Fitting a Minibinder to Lysozyme

The surface of lysozyme that our binder covers is a loop rich in polar and charged groups, the helix that follows it, and the edge of a neighboring helix. Every structure and binding outcome here is computed, and none is measured.

The target sequence: MTTATNLPANVKAKIDETIVAEGGDKYTNDPTDRGGPTKYGITQATYNAFGFIGDVKNCTYDQAVQIYALRYWSQPGFDKVGDIHAGLAFEMFDWGVTSGPSRPSQALQRSLNVLNQQAKDYPDISADGRIGPMTLHALQSFVSRRGVEGLRYLVEMVQALRRVFYMEISERDQSQEKYANGWQSRIK

The starting binder, 66 residues long: MLSEAEEREARRYLRAIRRREPLSPEEAEDLARLFAKFFGTDVSLVRGVEETEDDYEQFRALLAAQ

Predicted complex (target, then binder):
């Protein structure tokens, strides 16, 4: 199990990069922002949900790392995905930080279903956006049968769904077009 | 691959999850072991992973088809 005090070095490095991308220690409290006061990309509500008392303005870097490791890595099961393939888990983590973990999870599930050879290789799974044992079994079975090249296509399919997701935001609300290039640029 | 007794225990645990009744740590570990045995999956991959309602429904259906 991954914890904030015992993170693998590659996971810690990814969290450090993400905190920088979210503005580092910049505190924002824009009353028009539905998320409310924010530091390290962490909202007041999230800070309190992880048992921290007081104003999120006082969030320490170590607390932020702990919240990212728990909320965006271990709780959604991306640590288990990472045990199979770190690159896939990091893609899902990065998308999950900006959009919530259920969307990358659903994208993975949809992709695994399409690739199971009409359920011959492993059963169809519910694309419910929650990484459970059936999803992990499907992923392990996929990698066992398709190897590194198949995994590359799987990552690319998840990324394609991420790109479409960002396109749809701007299609529904044209005021968001000013962020579209930035969103696309995160997908590597 | 599961015996009749093992299938019965797996269904009991999955029914408890569907009803949102907590499993004891021993029961959760046993469910993970039974899942791993049924699918031929590494138990360490699924240990501690929360069953979803959809996982429950699908695993239960596959047990019935065995």
């Amino acid at each position: 199990m991954t914890t904030a005090t015992n993170l693998p070095a590659n996971v810690k490095a990814k969290i450090d990069e993400t905190i920088v991308a979210e503005g580092g220690d910049k505190y924002t409290n824009d009353p028009t922002d539905r998320g409310g006061p924010t530091k390290y990309g962490i909202t007041q509500a999230t800070y309190n949900a992880f048992g921290f008392i007081g104003d999120v303005k006082n969030c320490t870097y170590d607390q932020a790392v702990q919240i990212y490791a728990l909320r965006y890595w271990s709780q959604p099961g991306f640590d288990k995905v990472g045990d199979i393939h770190a690159g896939l888990a990091f893609e899902m983590f990065d998308w999950g930080v900006t959009s919530g973990p259920s969307r990358p999870s659903q994208a993975l599930q949809r992709s695994l279903n399409v690739l199971n050879q009409q359920a011959k290789d492993y059963p169809d799974i519910s694309a419910d956006g929650r990484i459970g044992p059936m999803t992990l079994h499907a992923l392990q079975s996929f990698v066992s049968r398709r190897g590194v090249e198949g995994l590359r296509y799987l990552v690319e399919m998840v990324q394609a769904l991420r790109r479409v997701f960002y396109m749809e935001i701007s299609e529904r609300d044209q005021s968001q077009e000013k962020y579209a290039n930035g969103w696309q640029s995160r997908i590597k | 691959m599961l015996s009749e007794a093992e299938e019965r225990e797996a269904r009991r645990y999955l029914r408890a999850i569907r009803r949102r009744e907590p499993l004891s740590p021993e029961e959760a570990e046993d469910l993970a072991r039974l899942f791993a045995k049924f699918f031929g999956t590494d138990v360490s991959l699924v240990r501690g992973v929360e069953e979803t309602e959809d996982d429950y429904e699908q695993f239960r259906a596959l047990l019935a088809a065995q």

At the start, F35 and F39 in the binder's second helix rest on target M134 and H137. A long binder loop runs past target K80 and P133, and the third helix meets target D124, S126 and M134. Each mutant is made from the best design so far, the current lead, and compared with it.

Problem. Does the T41->L + E51->D + D54->N mutant bind less well than the starting design?

Solution. No, it is predicted to bind better, and it becomes the current lead. In the third helix, D54 sits near the like charge of target D128, whereas neutral N54 hydrogen-bonds to it and keeps the bond to target S126. In the loop, L41 trades threonine's hydrogen bond to target H137 for packing against H137 and Q140, while D51 leaves target P133 and grazes R130. Relieved repulsion and added packing may both help.

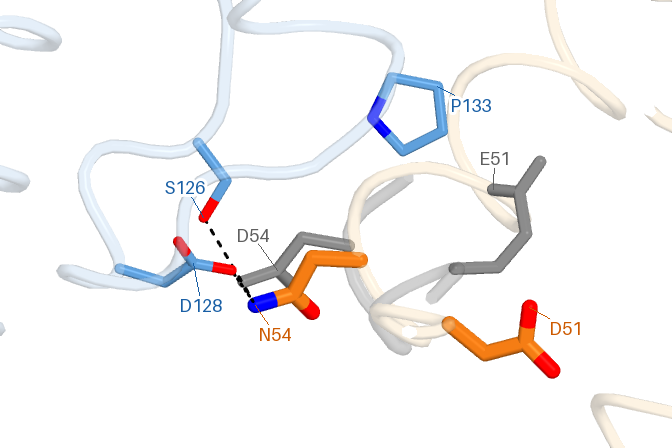
D54->N and E51->D near target S126, D128 and P133, with old side chains gray, new ones orange and target residues blue. Each close-up shows one of several predicted models, with close polar atoms joined by dashes; the text follows the consensus of the predictions, so the two can differ.

Problem. Is F39->Y + L41->V expected to be affinity-enhancing or affinity-reducing?

Solution. Expected to be strongly reducing, so the lead stands. F39 lies against target M134 and H137, and L41 against target H137 and Q140, but the mutant cannot be placed reliably. An added hydroxyl and a shorter side chain may suit this patch poorly.

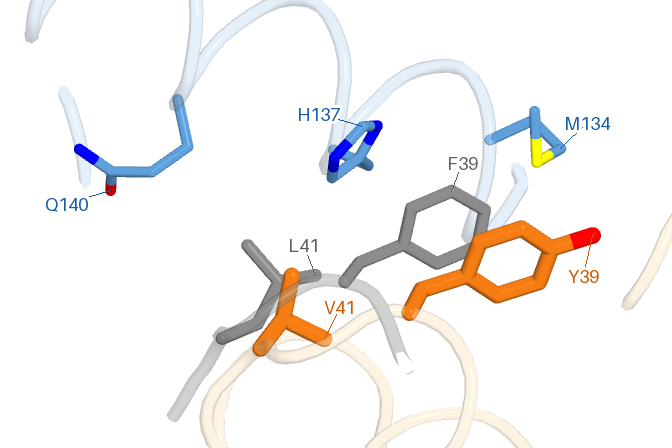
F39->Y and L41->V with target M134, H137 and Q140.

Problem. V49->A + E50->D + D55->K: good idea or bad idea for binding?

Solution. Bad idea; predicted binding drops sharply. In the lead, V49 touches target K80, G132, P133 and L136, E50 is peripheral, and D55 hydrogen-bonds to the backbone of target M134. No trustworthy arrangement emerges for the mutant. Lysine might seem a good neighbor for target D128, but it cannot accept hydrogen bonds as aspartate does, and alanine offers less packing surface than valine.

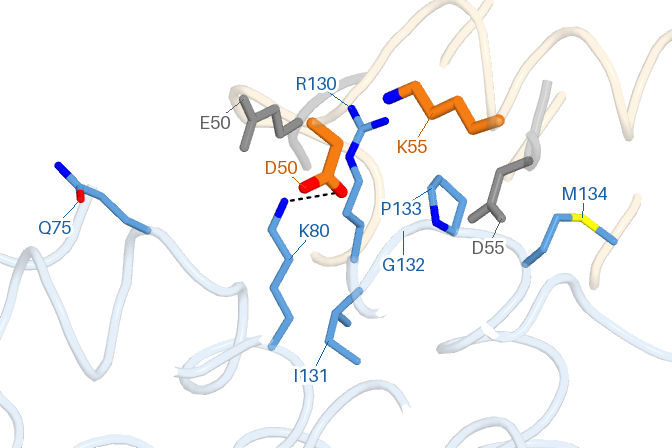
D55->K and E50->D with target K80, R130, P133 and M134.

Problem. Suppose we try L41->T + V49->N + T52->Y. Is it worth it?

Solution. Probably not; binding is predicted to fall. Two hydrophobic loop contacts turn polar, and a large ring replaces T52 beside target R130. Any of these could be costly, but the mutant's placement is too uncertain to tell.

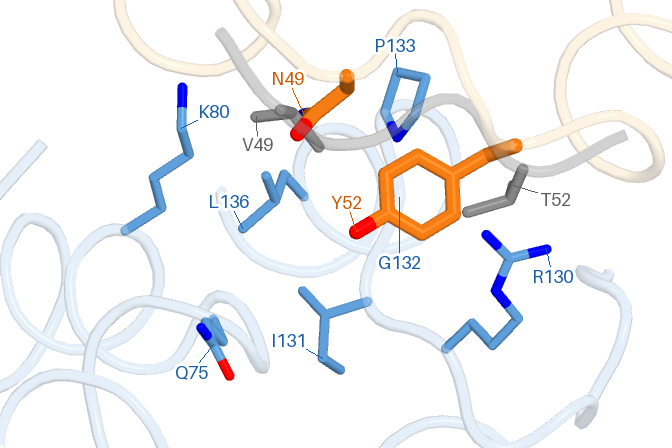
V49->N and T52->Y with target K80, R130, P133 and L136.

Problem. How would you describe the impact of D30->E + R47->P + E50->D on binding?

Solution. Strongly negative, by prediction, with no dependable bound structure. D30, in the second helix, has no lasting contact, and E50 has only glancing ones. R47 makes a backbone hydrogen bond with target K80. Proline lacks an amide hydrogen and restricts the backbone, so it may distort this loop.

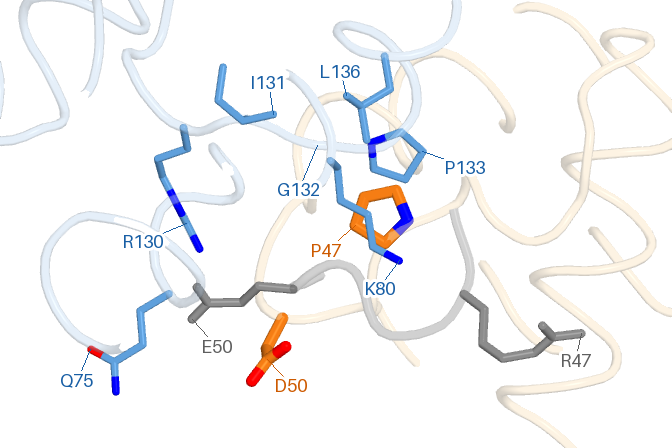
R47->P and E50->D, laid onto the earlier design's pose, with target Q75, K80, R130 and P133.

Problem. Does the F39->L mutant bind less well than the current lead?

Solution. No, it is predicted to bind better, and we carry it forward. Leucine keeps the contacts with target M134 and H137 and adds P133. Elsewhere, binder L45 gains target K80 and binder L62 gains target M134, though binder L45 and V49 leave target L136. This edit stands alone and earns the credit, probably because a smaller, more flexible hydrophobic side chain lets the surfaces settle together.

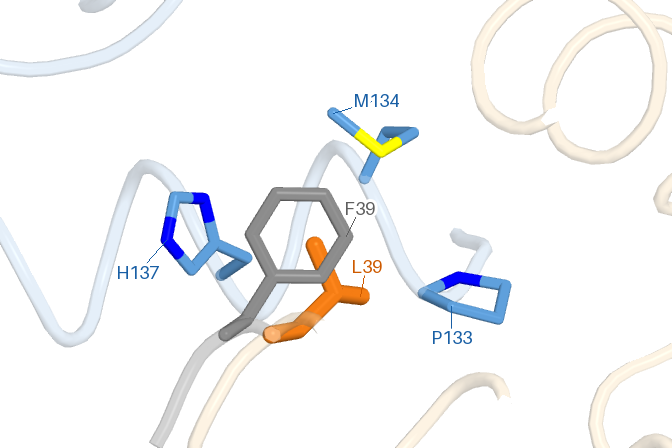
F39->L with target P133, M134 and H137.

Problem. Is L41->T + D51->R expected to enhance affinity or reduce it?

Solution. Expected to reduce it greatly. L41 covers target L136, H137 and Q140, whereas threonine only brushes Q140. D51 by now forms a salt bridge with target R130; arginine reverses the charge and lies on target P133 instead. Either loss could explain the fall.

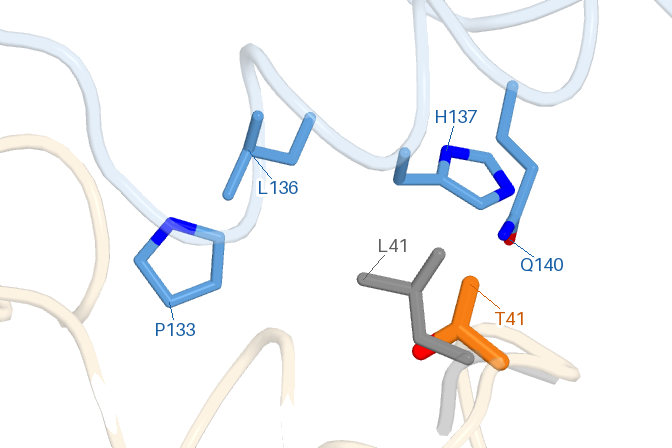
L41->T with target P133, L136, H137 and Q140.

Problem. E53->R + A61->R: good idea or bad idea?

Solution. Good idea; predicted affinity rises, and this becomes the current lead. Both positions lie in the third helix, and neither holds a contact with the target before or after. The contacts do not explain this gain.

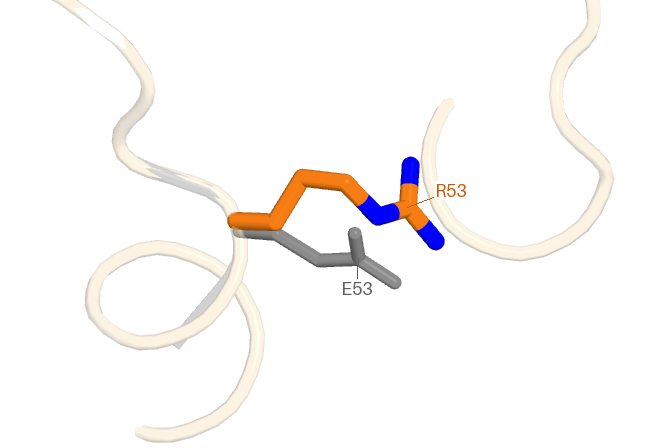
E53->R, with no target residue close enough to be drawn.

Problem. Consider L39->F + V49->D. Is it worth making?

Solution. Probably not; binding is predicted to fall steeply. The binder shifts. F39 meets target P123 and M134 but gives up P133 and H137, and D49 loses valine's hold on target K80 and P133. Binder L41 also leaves target L136 and Q140. Notice that a nearby lysine does not guarantee a new aspartate a salt bridge.

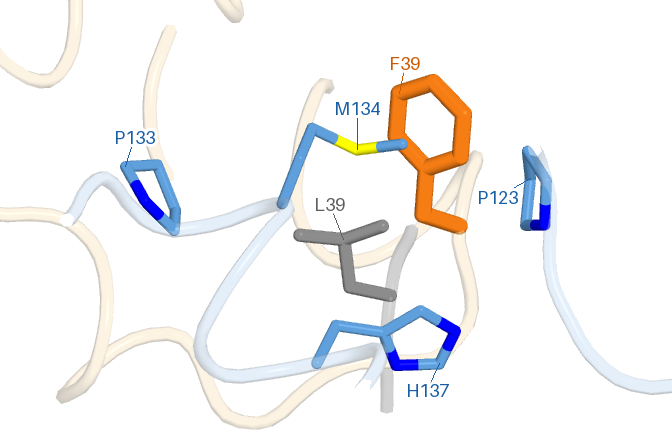
L39->F with target P123, P133, M134 and H137.

Problem. What is the impact of L39->V + L45->S on binding?

Solution. Very negative, the prediction says. L39 spans target P133, M134 and H137, and L45 leans on target K80. The mutant finds no convincing position, so we can only infer that the shorter side chains give up too much hydrophobic contact.

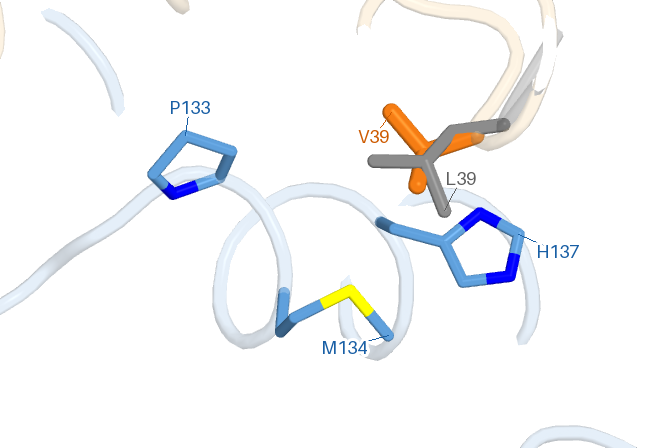
L39->V with target P133, M134 and H137.

Problem. Does the F35->L + L45->Q + E50->Q mutant bind less well than the current lead?

Solution. Yes, less well, as modelled. L35 keeps target P133 but loses M134, and Q45 only skims target K80. Q50, unlike glutamate, reaches target P76 and R130 and hydrogen-bonds to the I131 backbone. These additions apparently cannot repay the lost packing.

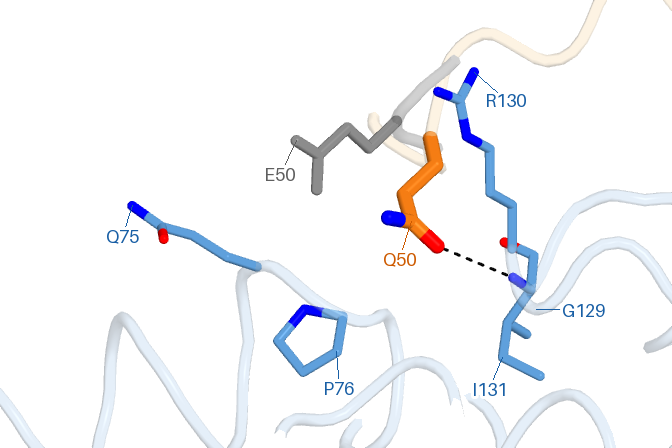
E50->Q with target P76, R130 and I131.

Problem. Is L45->E expected to be affinity-enhancing or affinity-reducing?

Solution. Expected to be sharply reducing. Glutamate might have paired with target K80, yet it hardly reaches it. Binder L41 also loses target L136 and Q140, and binder V49 loses target K80. Much of a lysine side chain is hydrocarbon, and leucine probably uses that surface to seat the loop, which also fits the serine and glutamine mutants.

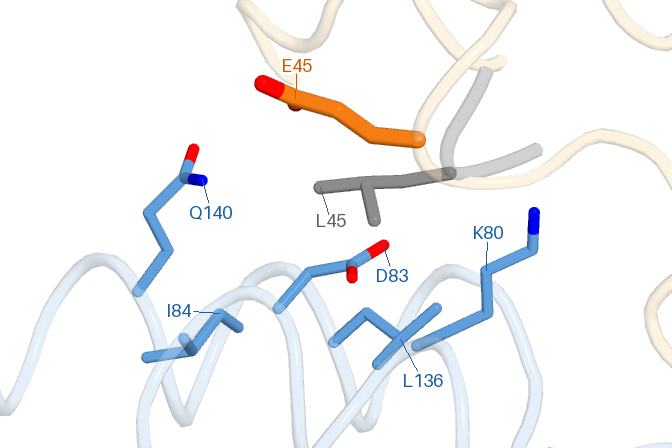
L45->E with target K80, D83, I84, L136 and Q140.

Problem. S44->Q + E50->S: good idea or bad idea for binding?

Solution. Bad idea; computed binding drops. Loop position 44 keeps its backbone hydrogen bond with target K80, and position 50 stays unengaged. Binder D51 stops packing against target R130, which may matter, but the edited residues' own contacts offer no explanation.

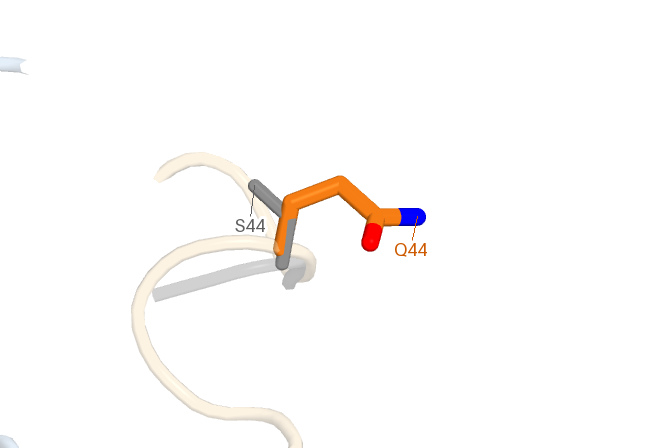
S44->Q, with no target residue near enough to be drawn.

Problem. Would L39->F + V49->T + D51->E be worth it?

Solution. Probably not; a large fall in binding is predicted. F39 loses target P133, and T49 exchanges target K80 for G132. E51 keeps its charge but loses the salt bridge to target R130, suggesting that length matters too. We cannot divide the blame among the three.

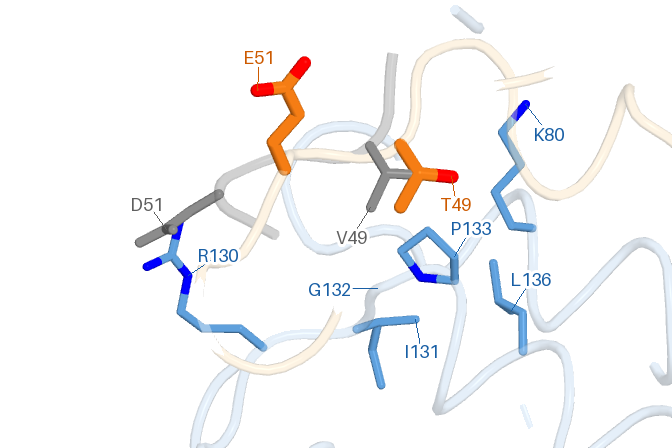
V49->T and D51->E with target K80, R130, G132 and P133.

Problem. How would you describe the impact of T52->F?

Solution. Negative, according to the prediction. Threonine touches only target P133, while the ring spreads over R130, I131, G132 and P133. Binder D51 gains a backbone hydrogen bond with target R130 but loses its salt bridge and packing there, and binder V49 leaves target K80. The ring seems to gain its contacts at its neighbors' expense.

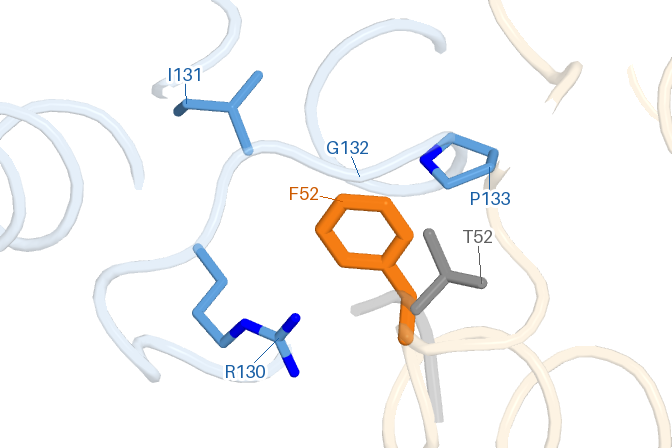
T52->F with target R130, I131, G132 and P133.

Problem. Does the R47->T + T52->N mutant bind less well than the current lead?

Solution. No, it is predicted to bind better, and it takes the lead. N52 keeps target P133, adds G132 and hydrogen-bonds to the I131 backbone. T47 gives up the backbone bond with target K80 and makes only light contact. Binder L41 gains target P133, while binder V49 loses target K80 and P133. A small amide plausibly suits this exposed backbone, though neither edit is tested alone.

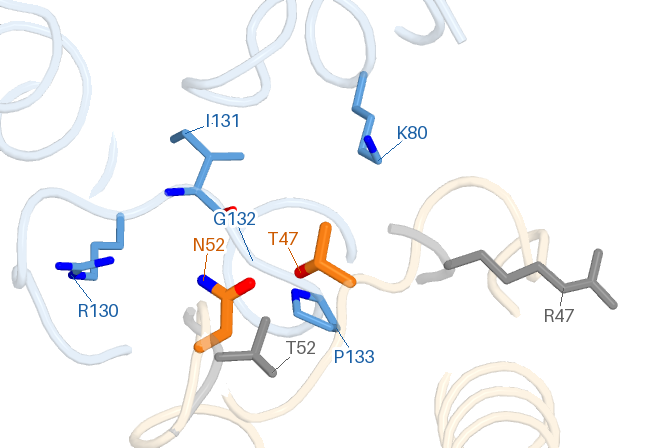
T52->N and R47->T with target K80, I131, G132 and P133.

Problem. Is D42->P + Y56->N expected to enhance affinity or reduce it?

Solution. Expected to reduce it, so the lead stands. Neither position, in the loop and third helix respectively, holds the target before or after. Yet hydrogen bonds disappear between binder G40 and target Q140, and between binder N52 and target I131. The effect is presumably indirect, through the binder's shape.

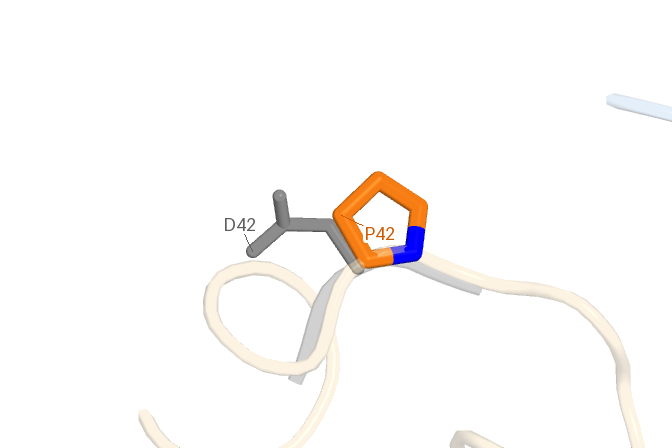
D42->P, with no target residue close enough to be drawn.

The best design therefore carries F39->L + T41->L + R47->T + E51->D + T52->N + E53->R + D54->N + A61->R. It is predicted to bind far better than the start, and its interface is modelled with confidence.

Its sequence: MLSEAEEREARRYLRAIRRREPLSPEEAEDLARLFAKFLGLDVSLVTGVEDNRNDYEQFRRLLAAQ

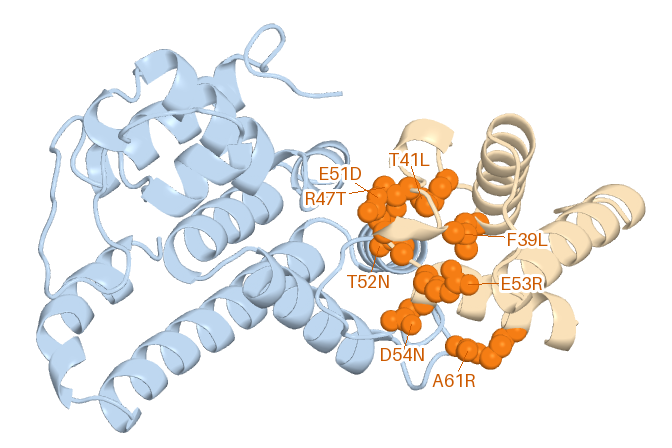
The final complex, with the target pale blue, the binder pale orange and the side chains that differ from the start as orange spheres.

So what does this target want? Over the helix that carries target P133, M134, L136 and H137, the predictions favor hydrophobic side chains of the proper size: leucine at binder positions 39 and 41, supported by F35, V46 and L62. They also favor leucine at binder position 45, against target K80. The evidence is cleanest at 39 and 45, where single edits isolate the effect.

Along the target's loop, the predictions favor short polar side chains: binder D51 beside target R130, binder N52 on the backbone of target I131, and binder N54 at target S126 and D128. Binder D55 and Q58 add hydrogen bonds to the backbone of target M134 and D124.

The predictions disfavor aromatic rings at binder positions 39 and 52, smaller or polar replacements for the three leucines at 39, 41 and 45, and the prolines tried in the loop, although most of these come bundled with other edits. Above all, they warn against judging a side chain only by its own new contacts, without asking what its neighbors lose.